# Side-chain changes in a nanobody against a Bacillales Ig-like domain protein

The target is a bacterial Ig-like domain-containing protein from Bacillales.

Target sequence: MKKYSLAAFCFTALILLITGCQPDDSQSTKDSDIYLTEEAPAQERPNSENGVTIKTEKAQYPTSVKDITVIIQNDSNTKYTTGIHIFLEKEVEDTWYRVPMKADSFTEPALVHPPDESSSMDFNVIDLKYELTPGKYRATLNGLAAPFEVVE

Starting nanobody, numbered sequentially from its first residue: EVQLVESGGGLVQAGGSLRLSCAASGRTSSIKAIGWFRQAPGKERTFVARIIWSGGDTYYADSVKGRFTISRDNAKNTVYLQMNSLKPEDTAIYYCAAEVRYSGYFVYSYWGQGTQVTVSS

The two are predicted to dock like this:
Amino acid sequence: MKKYSLAAFCFTALILLITGCQPDDSQSTKDSDIYLTEEAPAQERPNSENGVTIKTEKAQYPTSVKDITVIIQNDSNTKYTTGIHIFLEKEVEDTWYRVPMKADSFTEPALVHPPDESSSMDFNVIDLKYELTPGKYRATLNGLAAPFEVVE
Amino acid sequence: EVQLVESGGGLVQAGGSLRLSCAASGRTSSIKAIGWFRQAPGKERTFVARIIWSGGDTYYADSVKGRFTISRDNAKNTVYLQMNSLKPEDTAIYYCAAEVRYSGYFVYSYWGQGTQVTVSS
Repeated sequence: MKKYSLAAFCFTALILLITGCQPDDSQSTKDSDIYLTEEAPAQERPNSENGVTIKTEKAQYPTSVKDITVIIQNDSNTKYTTGIHIFLEKEVEDTWYRVPMKADSFTEPALVHPPDESSSMDFNVIDLKYELTPGKYRATLNGLAAPFEVVE
Repeated sequence: EVQLVESGGGLVQAGGSLRLSCAASGRTSSIKAIGWFRQAPGKERTFVARIIWSGGDTYYADSVKGRFTISRDNAKNTVYLQMNSLKPEDTAIYYCAAEVRYSGYFVYSYWGQGTQVTVSS
């Protein structure tokens, strides 16, 4: 089992410590994925559960996007409670990884989404530790995910 | 600041129709969505419908799906609520509200004064 520890691996990236896992098109835009070292805590995430559905406002965004809006539709009869933060995960070679944030930790005041109501939350790209790169992503909220793509 | 002015309320018989208007002015570029809400006497305000300002996507409460249509005239910064097949249960003060950014999420921070809709049987 090979891994790319974020701290140790970044210091040796100039030599690029080839550990054996083969990114065959290694020289181009895939260099941006070297920072994706932490697998998502869940690989499977639905976009809907218990009458609550999330999706992104657009299916595709350019790399220059500043905010990604997530639409929450609570079609249930009960309050749906979340924190105030959206997080991103990126799929690389059929595995979902956490997208690194600038901050190490977050306070999560509760946000209530009333029954039978639609609301919006966003992810601010300025909060990412590294530049947003092309690929398959999902915006996560509680155990749900809303898929989207980033394109050149 | 965003300012919202509702109009088009009135008295209508059951089965009838009304069209409400919400005219937005001020810093309308800050608007994420316009929503319609309603409040019957003695009840909490409840969601009716919303339209995303830039893309035009629409969302509805279950109780109005198929009867109400929200739309926007981009040239006039005006949002409409077409209310068809009205029922006495639709009697309420109708408010439009502007959803704007607040920190990392969106909140309905600007509200109109409301327009009364009364549906008689």

Every structure and every binding outcome below was computed by structure prediction; none was measured.

## CDR1, CDR2 and the CDR3 tip: positions 32, 59 and 106

Round 1 combined three mutations: lysine 32 to phenylalanine in CDR1, tyrosine 59 to phenylalanine in CDR2, and phenylalanine 106 to leucine in CDR3. The result ranked better than the starting nanobody and became the best design so far. Binder Lys32 had formed a salt bridge with target Glu57 and a hydrogen bond to target Thr69; Phe32 packed against both residues instead. Phe59 kept its packing on target Ile71 and Ser118, exchanging Lys55 for Gln73. Leu106 lay against target Thr69, Ser120 and Asp122, without the backbone pairing to Ser120 that Phe106 had made. Binder Ile52 also gained packing on Ile71. The added nonpolar contact may have outweighed the lost salt bridge, but the three mutations were not separated.

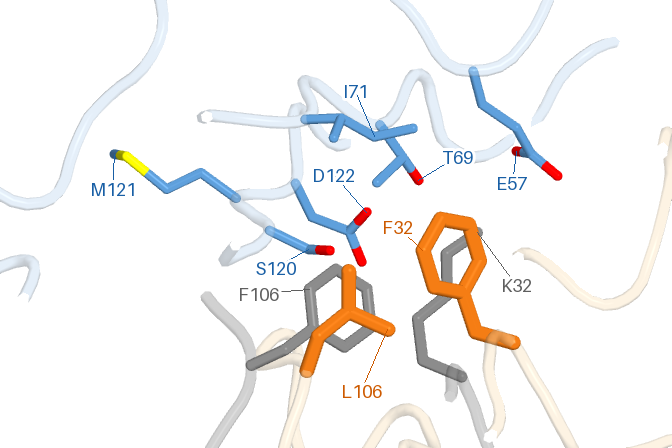
Lysine 32 to phenylalanine and phenylalanine 106 to leucine, with the old side chains in gray, the new ones in orange, and target residues including Glu57, Thr69, Ser120 and Asp122 in blue. Dashes in these pictures mark polar contacts in a single prediction; some don't hold up in repeat predictions, and the text doesn't count them.

Round 2 changed isoleucine 52 to valine, phenylalanine 59 to methionine and leucine 106 to phenylalanine. The combination was a far poorer predicted binder, and the best design so far was kept. Ile52 and Phe59 had both packed on target Ile71, and the model found no dependable placement for the variant, so its new contacts cannot be read. Losing the aromatic ring at 59 may have contributed. Phenylalanine 106 had been present in the starting nanobody, so that residue is not an obvious culprit by itself.

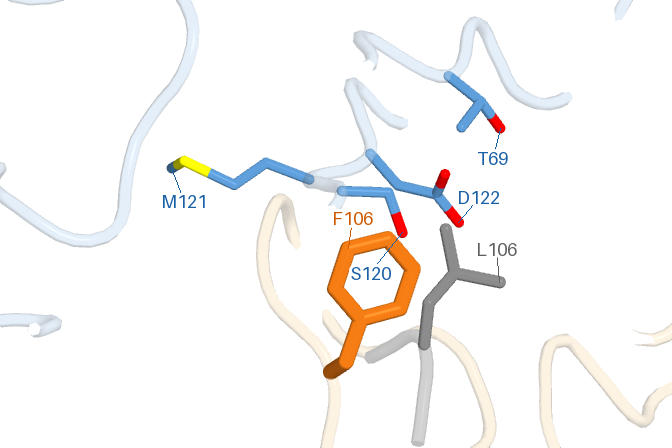
Leucine 106 to phenylalanine, near target Thr69, Ser120, Met121 and Asp122.

Round 3 made a single mutation in CDR1, phenylalanine 32 to alanine. Its predicted effect was strongly negative, and the design from round 1 remained the reference. Phe32 had packed on target Glu57 and Thr69; alanine is too small to replace that surface, which probably explains why the predicted complex lost its definition. Because nothing else changed, the drop belongs to this position.

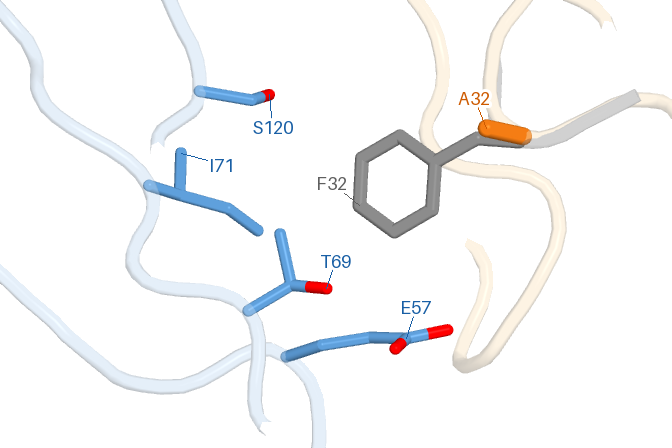
Phenylalanine 32 to alanine, laid onto the earlier design's pose, near target Glu57, Thr69 and Ile71.

## The CDR3 loop: positions 104 to 106

Round 4 paired tyrosine 105 to arginine with leucine 106 to tyrosine. It ranked far worse than the best design so far, which was retained. Here the modelled contacts could be followed. Tyr106 gained a hydrogen bond to target Thr69 and packing on Met121, while Arg105 left the edge of target Ile84 for a slight contact with Asp122. Nearby, binder Glu99 lost its side-chain hydrogen bond to Ser120, and binder Arg101 lost its packing on Asp67 and its hydrogen bond to Thr69. The disturbed polar contacts probably cost more than Tyr106 gained, though the two mutations cannot be judged apart.

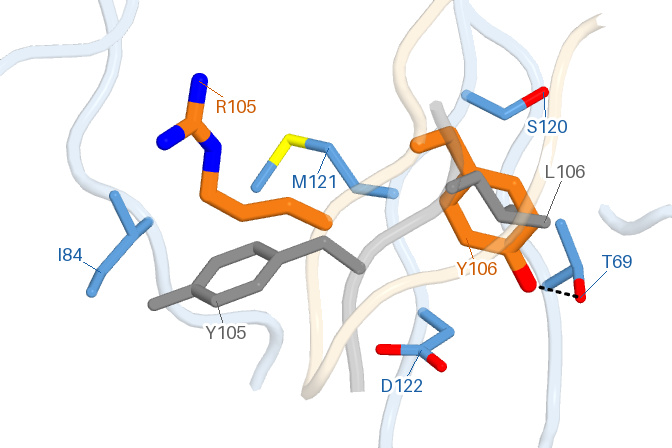
Leucine 106 to tyrosine and tyrosine 105 to arginine, near target Thr69, Ile84, Met121 and Asp122.

Round 5 brought together isoleucine 52 to leucine, glycine 104 to threonine and leucine 106 to phenylalanine. Predicted affinity decreased greatly, and nothing was carried forward. Before the change, Ile52 packed on target Ile71, Gly104 lay at the margin of Asp122, and Leu106 covered Thr69, Ser120 and Asp122. No reliable arrangement emerged afterwards. These contacts do not show which mutation was responsible, since all three replacements were fairly conservative in charge.

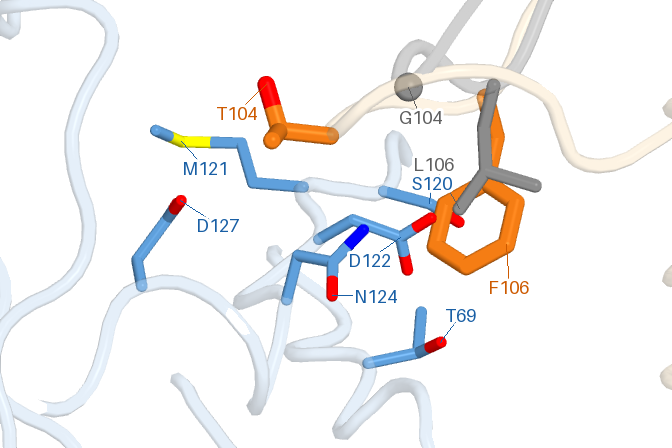
Leucine 106 to phenylalanine and glycine 104 to threonine, laid onto the earlier design's pose, near target Thr69, Ser120 and Asp122.

Round 6 tested glycine 104 to glutamate alone. The variant underperformed the best design so far by a wide margin in silico and was not kept. Gly104 had only a marginal contact with target Asp122. Glutamate introduced a negative charge beside that negatively charged residue, and repulsion is a likely reason the model could no longer place the binder with confidence.

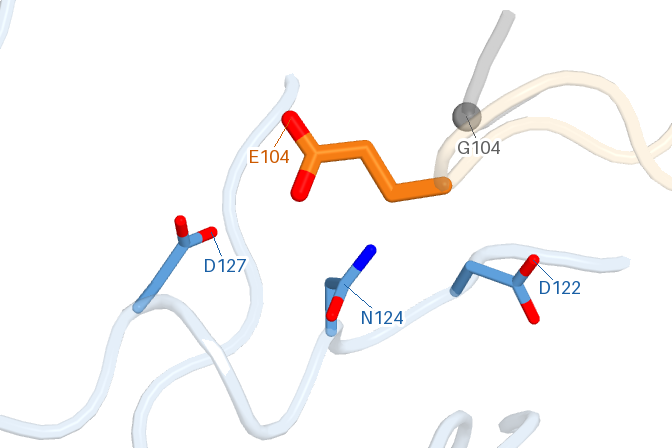
Glycine 104 to glutamate, laid onto the earlier design's pose, near target Asp122, Asn124 and Asp127.

## CDR2 and its CDR3 neighbour: positions 50, 54, 59 and 106

Round 7 joined serine 54 to glycine, phenylalanine 59 to leucine and leucine 106 to proline. The triple variant was a far poorer predicted binder, so the reference did not move. Ser54 had made only slight contact with target Glu57 and Lys58, whereas Phe59 and Leu106 both had substantial packing, on Ile71, Gln73 and Ser118 and on Thr69, Ser120 and Asp122 respectively. The interface became uncertain in the model. Loss of the ring at 59 is one plausible factor, but no single mutation was isolated.

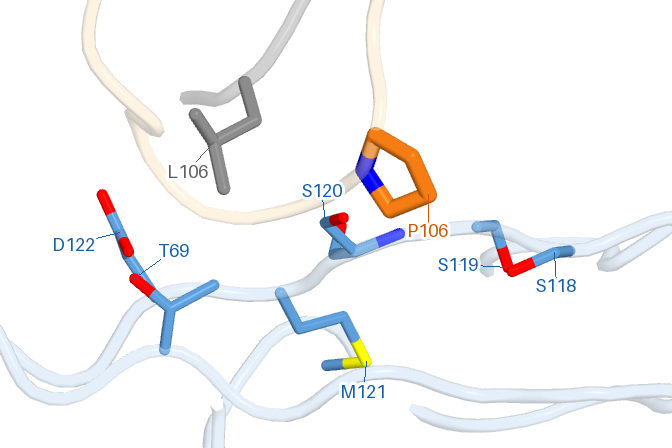
Leucine 106 to proline, laid onto the earlier design's pose, near target Thr69, Ser120 and Asp122.

Round 8 combined arginine 50 to lysine, serine 54 to arginine and tyrosine 105 to arginine. It ranked far worse, leaving the best design so far unchanged. Arg50 had hydrogen-bonded to target Ser118 and Ser120 and to the backbone of Ser119, and Tyr105 had sat at the edge of Ile84. The variant's own contacts could not be modelled confidently. Arginine 105 placed a charge where an aromatic ring had neighboured a nonpolar residue, a possible cause that the other two mutations obscure.

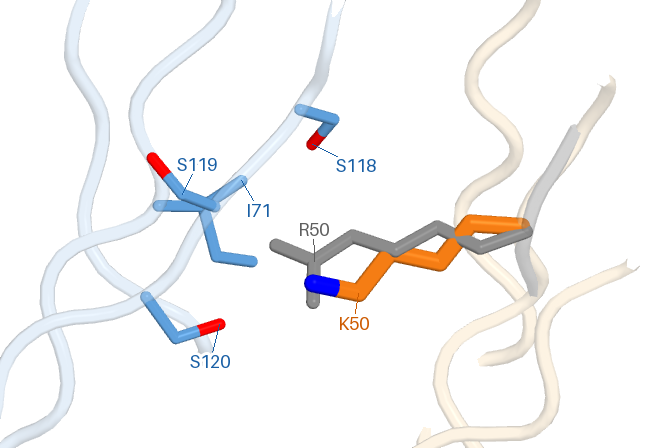
Arginine 50 to lysine, laid onto the earlier design's pose, near target Ser118, Ser119 and Ser120.

Round 9 placed aspartate at two positions, replacing phenylalanine 59 and leucine 106. The predicted effect was negative and large, and both mutations were dropped. Phe59 had packed on target Ile71, Gln73 and Ser118, and Leu106 on Thr69, Ser120 and Asp122. Exchanging two nonpolar side chains for charged ones probably removed much of that packing, although the uncertain model does not divide the cost between them.

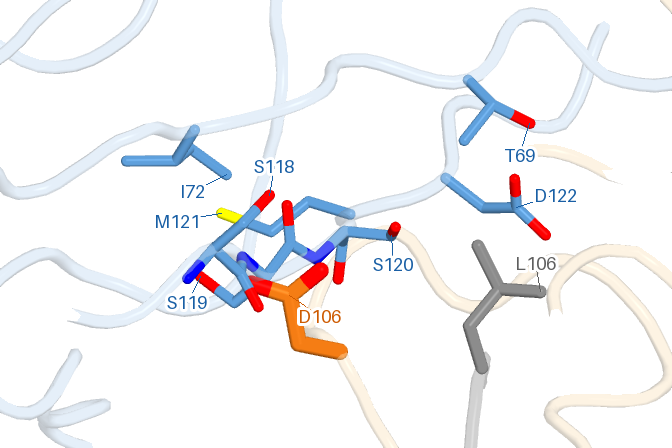
Leucine 106 to aspartate, laid onto the earlier design's pose, near target Thr69, Ser120 and Asp122.

## The CDR3 turn: positions 103 and 104

Round 10 introduced serine 103 to arginine and glycine 104 to tyrosine. Together they outperformed the best design so far in silico and replaced it. Tyr104 packed on target Ile84 and His85, which Gly104 had not reached, and formed a backbone pairing with Asp122. Arg103 came only to the margin of Asp122. Elsewhere, binder Tyr105 gained packing on Leu111 and Met121, and Leu106 gained a backbone pairing with Ser120, while Arg101 lost its packing on Asp122. The new aromatic surface at 104 is the likeliest source of the gain, but Arg103 arrived with it.

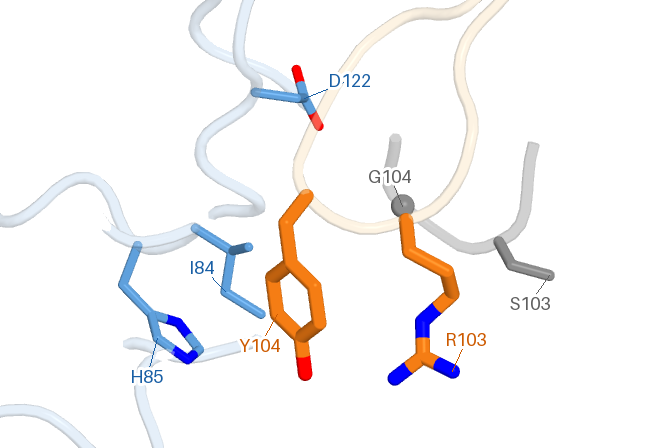
Glycine 104 to tyrosine and serine 103 to arginine, with the old binder laid onto the new pose, near target Ile84, His85 and Asp122.

## CDR1 and CDR2 together: positions 29, 32, 50, 54 and 59

Round 11 changed serine 29 to aspartate and arginine 50 to lysine. Predicted affinity increased, and the pair was carried forward. Residue 29 had no steady target contact before or after. Lys50 kept the hydrogen bonds to target Ser118 and Ser120 but gave up the one to the backbone of Ser119. Meanwhile, binder Phe32 gained packing on Ile71, and the backbone of binder Tyr60 hydrogen-bonded to Gln73. Lysine preserved the positive charge at 50, which may be why the exchange was tolerated; the contacts do not reveal what aspartate 29 contributed.

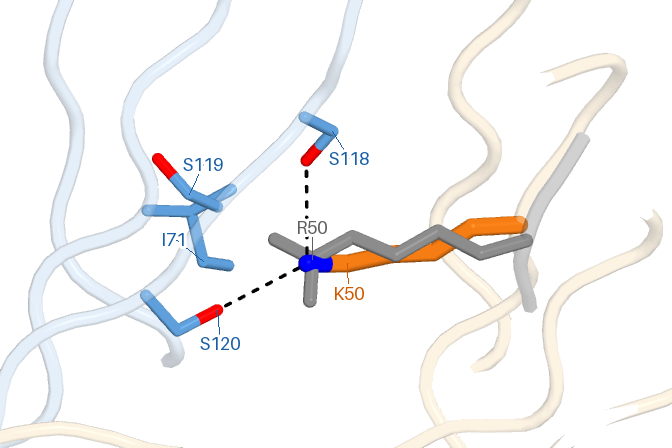
Arginine 50 to lysine, near target Ser118, Ser119 and Ser120.

Round 12 paired serine 54 to arginine with phenylalanine 59 to asparagine. This was a far poorer predicted binder than the design from round 11, which stayed in place. Phe59 had been packing on target Lys55, Ile71, Gln73 and Ser118, while Ser54 touched Glu57 only lightly. Asparagine is smaller and polar, so it probably could not supply the same nonpolar surface; the share due to arginine 54 is unknown, and the model gave no trustworthy pose.

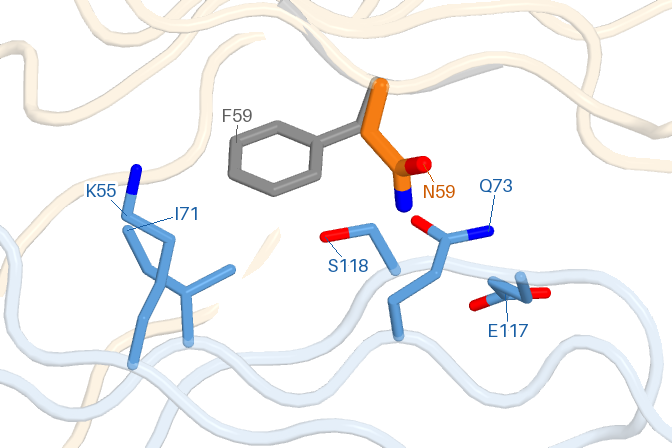
Phenylalanine 59 to asparagine, laid onto the earlier design's pose, near target Lys55, Ile71, Gln73 and Ser118.

Round 13 changed phenylalanine 32 to valine and serine 54 to leucine. The pair ranked far worse, and neither mutation was adopted. Phe32 had packed on target Glu57, Thr69 and Ile71. Valine is nonpolar but smaller and lacks a ring, which may explain the poorly defined prediction, though leucine 54 could also have played a part beside Glu57.

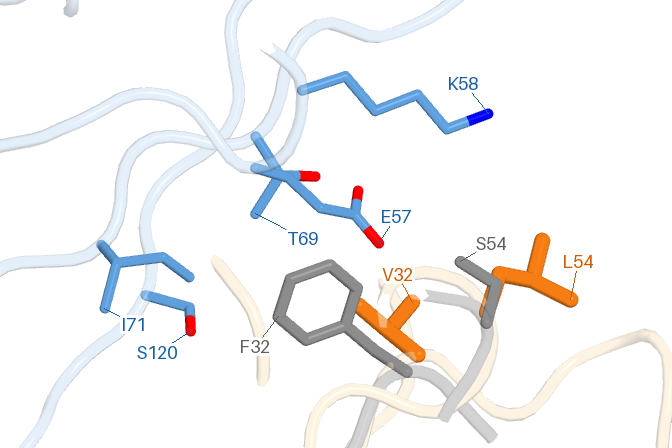
Phenylalanine 32 to valine and serine 54 to leucine, near target Glu57, Thr69 and Ile71.

Round 14 joined lysine 50 to tyrosine with leucine 106 to aspartate. In silico it underperformed heavily, and the best design so far held. Lys50 had supplied hydrogen bonds to target Ser118 and Ser120; Leu106 had packed on Thr69, Ser120, Met121 and Asp122. Aspartate 106 put a negative charge near Asp122, a plausible source of repulsion, but the loss of lysine's charge at 50 came in the same step.

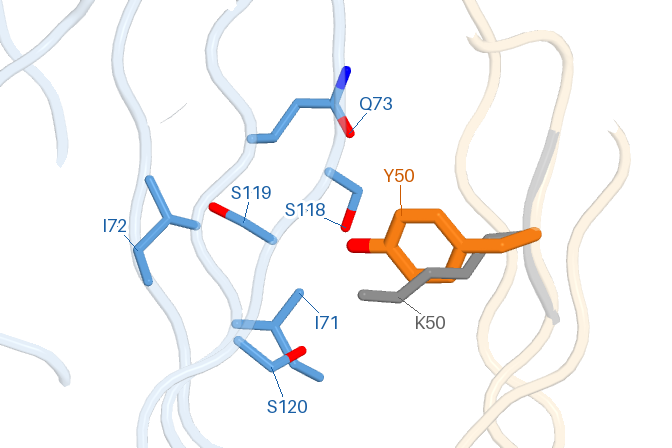
Lysine 50 to tyrosine, laid onto the earlier design's pose, near target Ser118, Ser119 and Ser120.

## Across CDR3 and back to CDR1: positions 32, 101, 104 and 106 to 108

Round 15 grouped arginine 101 to leucine, tyrosine 104 to methionine and tyrosine 108 to glutamine. Predicted affinity fell sharply, and the group was discarded. Arg101 had formed a salt bridge with target Asp122, a hydrogen bond to Thr69 and packing on Asp67. Tyr104 had covered Ile84 and His85, while Tyr108 only grazed Ser118. Leucine cannot replace arginine's charge pairing, a likely part of the loss, but the three mutations remain entangled.

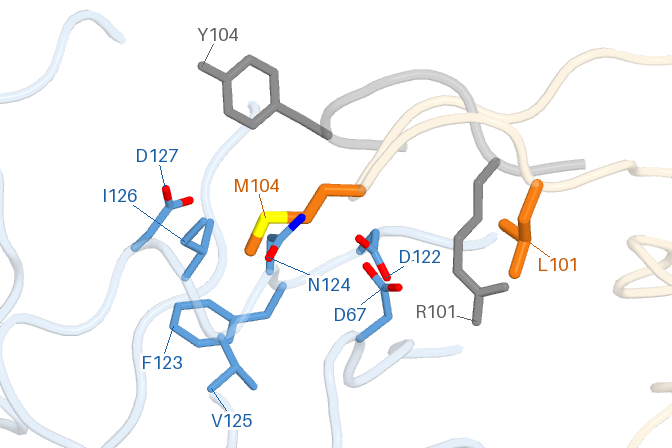
Tyrosine 104 to methionine and arginine 101 to leucine, laid onto the earlier design's pose, near target Asp67 and Asp122.

Round 16 made one mutation, phenylalanine 32 to asparagine. The variant ranked far worse and was set aside. Phe32's packing on target Glu57, Thr69 and Ile71 had no equivalent in a small polar side chain, the probable reason the predicted interface lost confidence. As the only change, it ties the effect to position 32.

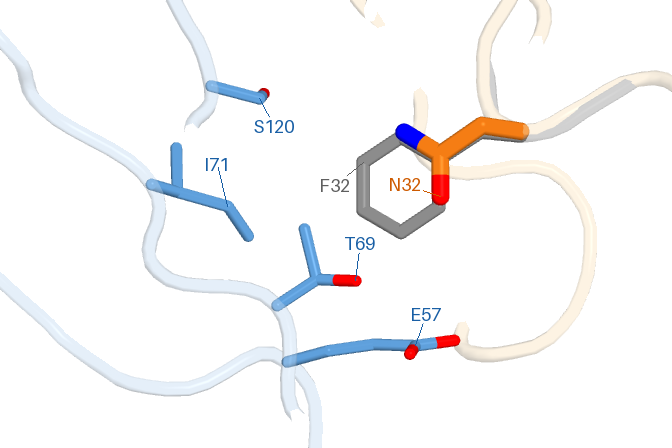
Phenylalanine 32 to asparagine, laid onto the earlier design's pose, near target Glu57, Thr69 and Ile71.

Round 17 also made one mutation, valine 107 to alanine in CDR3. It was a better predicted binder and became the best design so far. Neither side chain had a steady target contact, so the benefit was not direct. Around it, binder Arg101 regained packing on target Asp122, Arg103 formed a salt bridge with Asp127, and the side chain of Tyr108 hydrogen-bonded to the backbone of Ser118; Tyr105 lost its packing on Met121. The smaller alanine may have let the loop settle differently, but the contacts do not establish this.

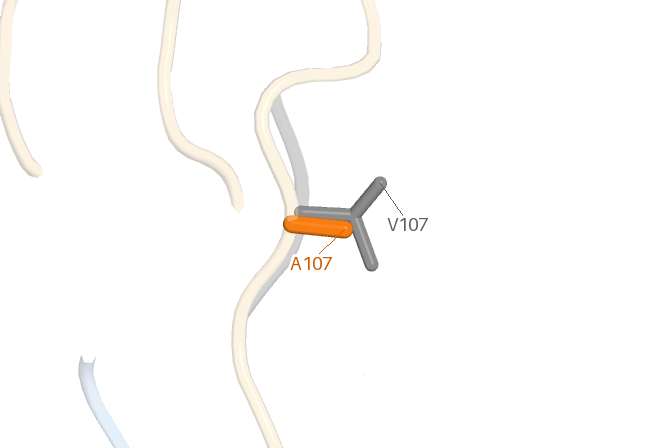
Valine 107 to alanine, with no target residue close enough to be drawn.

Round 18 combined phenylalanine 32 to serine, tyrosine 104 to leucine and leucine 106 to aspartate. The predicted effect was strongly negative, and the design from round 17 was retained. The mutations altered the packing residues facing target Ile71, Ile84 with His85, and Met121 respectively. Replacing two aromatic rings and adding a negative charge probably weakened the interface, although the unsettled model cannot apportion the loss.

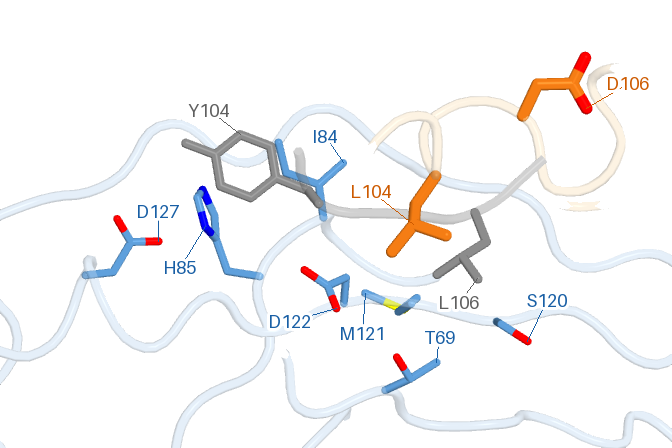
Tyrosine 104 to leucine and leucine 106 to aspartate, laid onto the earlier design's pose, near target Ile84, His85, Met121 and Asp122.

## The assembled interface

The overall best was the design from round 17, which ranked far better than the starting nanobody in these predictions.

Final nanobody sequence: EVQLVESGGGLVQAGGSLRLSCAASGRTDSIFAIGWFRQAPGKERTFVAKIIWSGGDTFYADSVKGRFTISRDNAKNTVYLQMNSLKPEDTAIYYCAAEVRYRYYLAYSYWGQGTQVTVSS

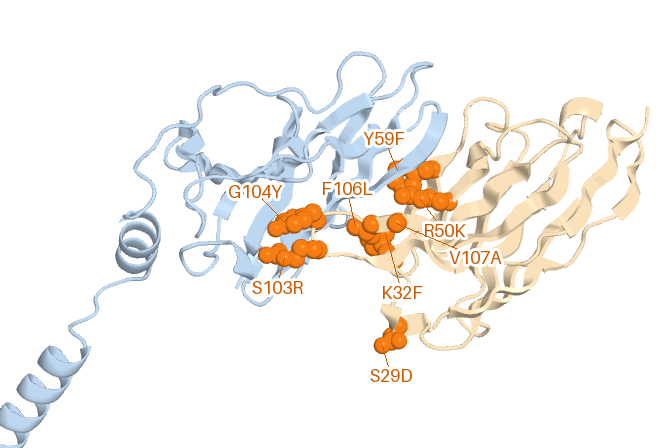
The whole final complex, with the target in pale blue, the binder in pale orange, and the side chains that differ from the start as orange spheres.

## What this target wants from a binder

The predictions favor an aromatic side chain at binder position 32, against target Glu57, Thr69 and Ile71. This is the firmest lesson: alanine and asparagine each caused a large loss alone, while valine and serine failed in company. Position 59 also appears to want an aromatic ring over Ile71 and its neighbours. Methionine, leucine, aspartate and asparagine all accompanied large losses there, though never alone.

At position 50, a positively charged side chain suits target Ser118 and Ser120; lysine worked in the final design. Leucine at 106 serves the surface from Thr69 to Asp122. Aspartate there accompanied a large loss each time, always with another mutation. At 104, tyrosine is favored for reaching Ile84 and His85, and glutamate should be avoided near Asp122, a result seen in isolation.

Positive charge at 101 and 103 matches target Asp67, Asp122 and Asp127, although neither position was tested alone. Alanine at 107 helped without touching the target, a reminder that residues behind an interface can matter. Serine is the safer choice at 54 and tyrosine at 105, but their replacements were tested only in combinations.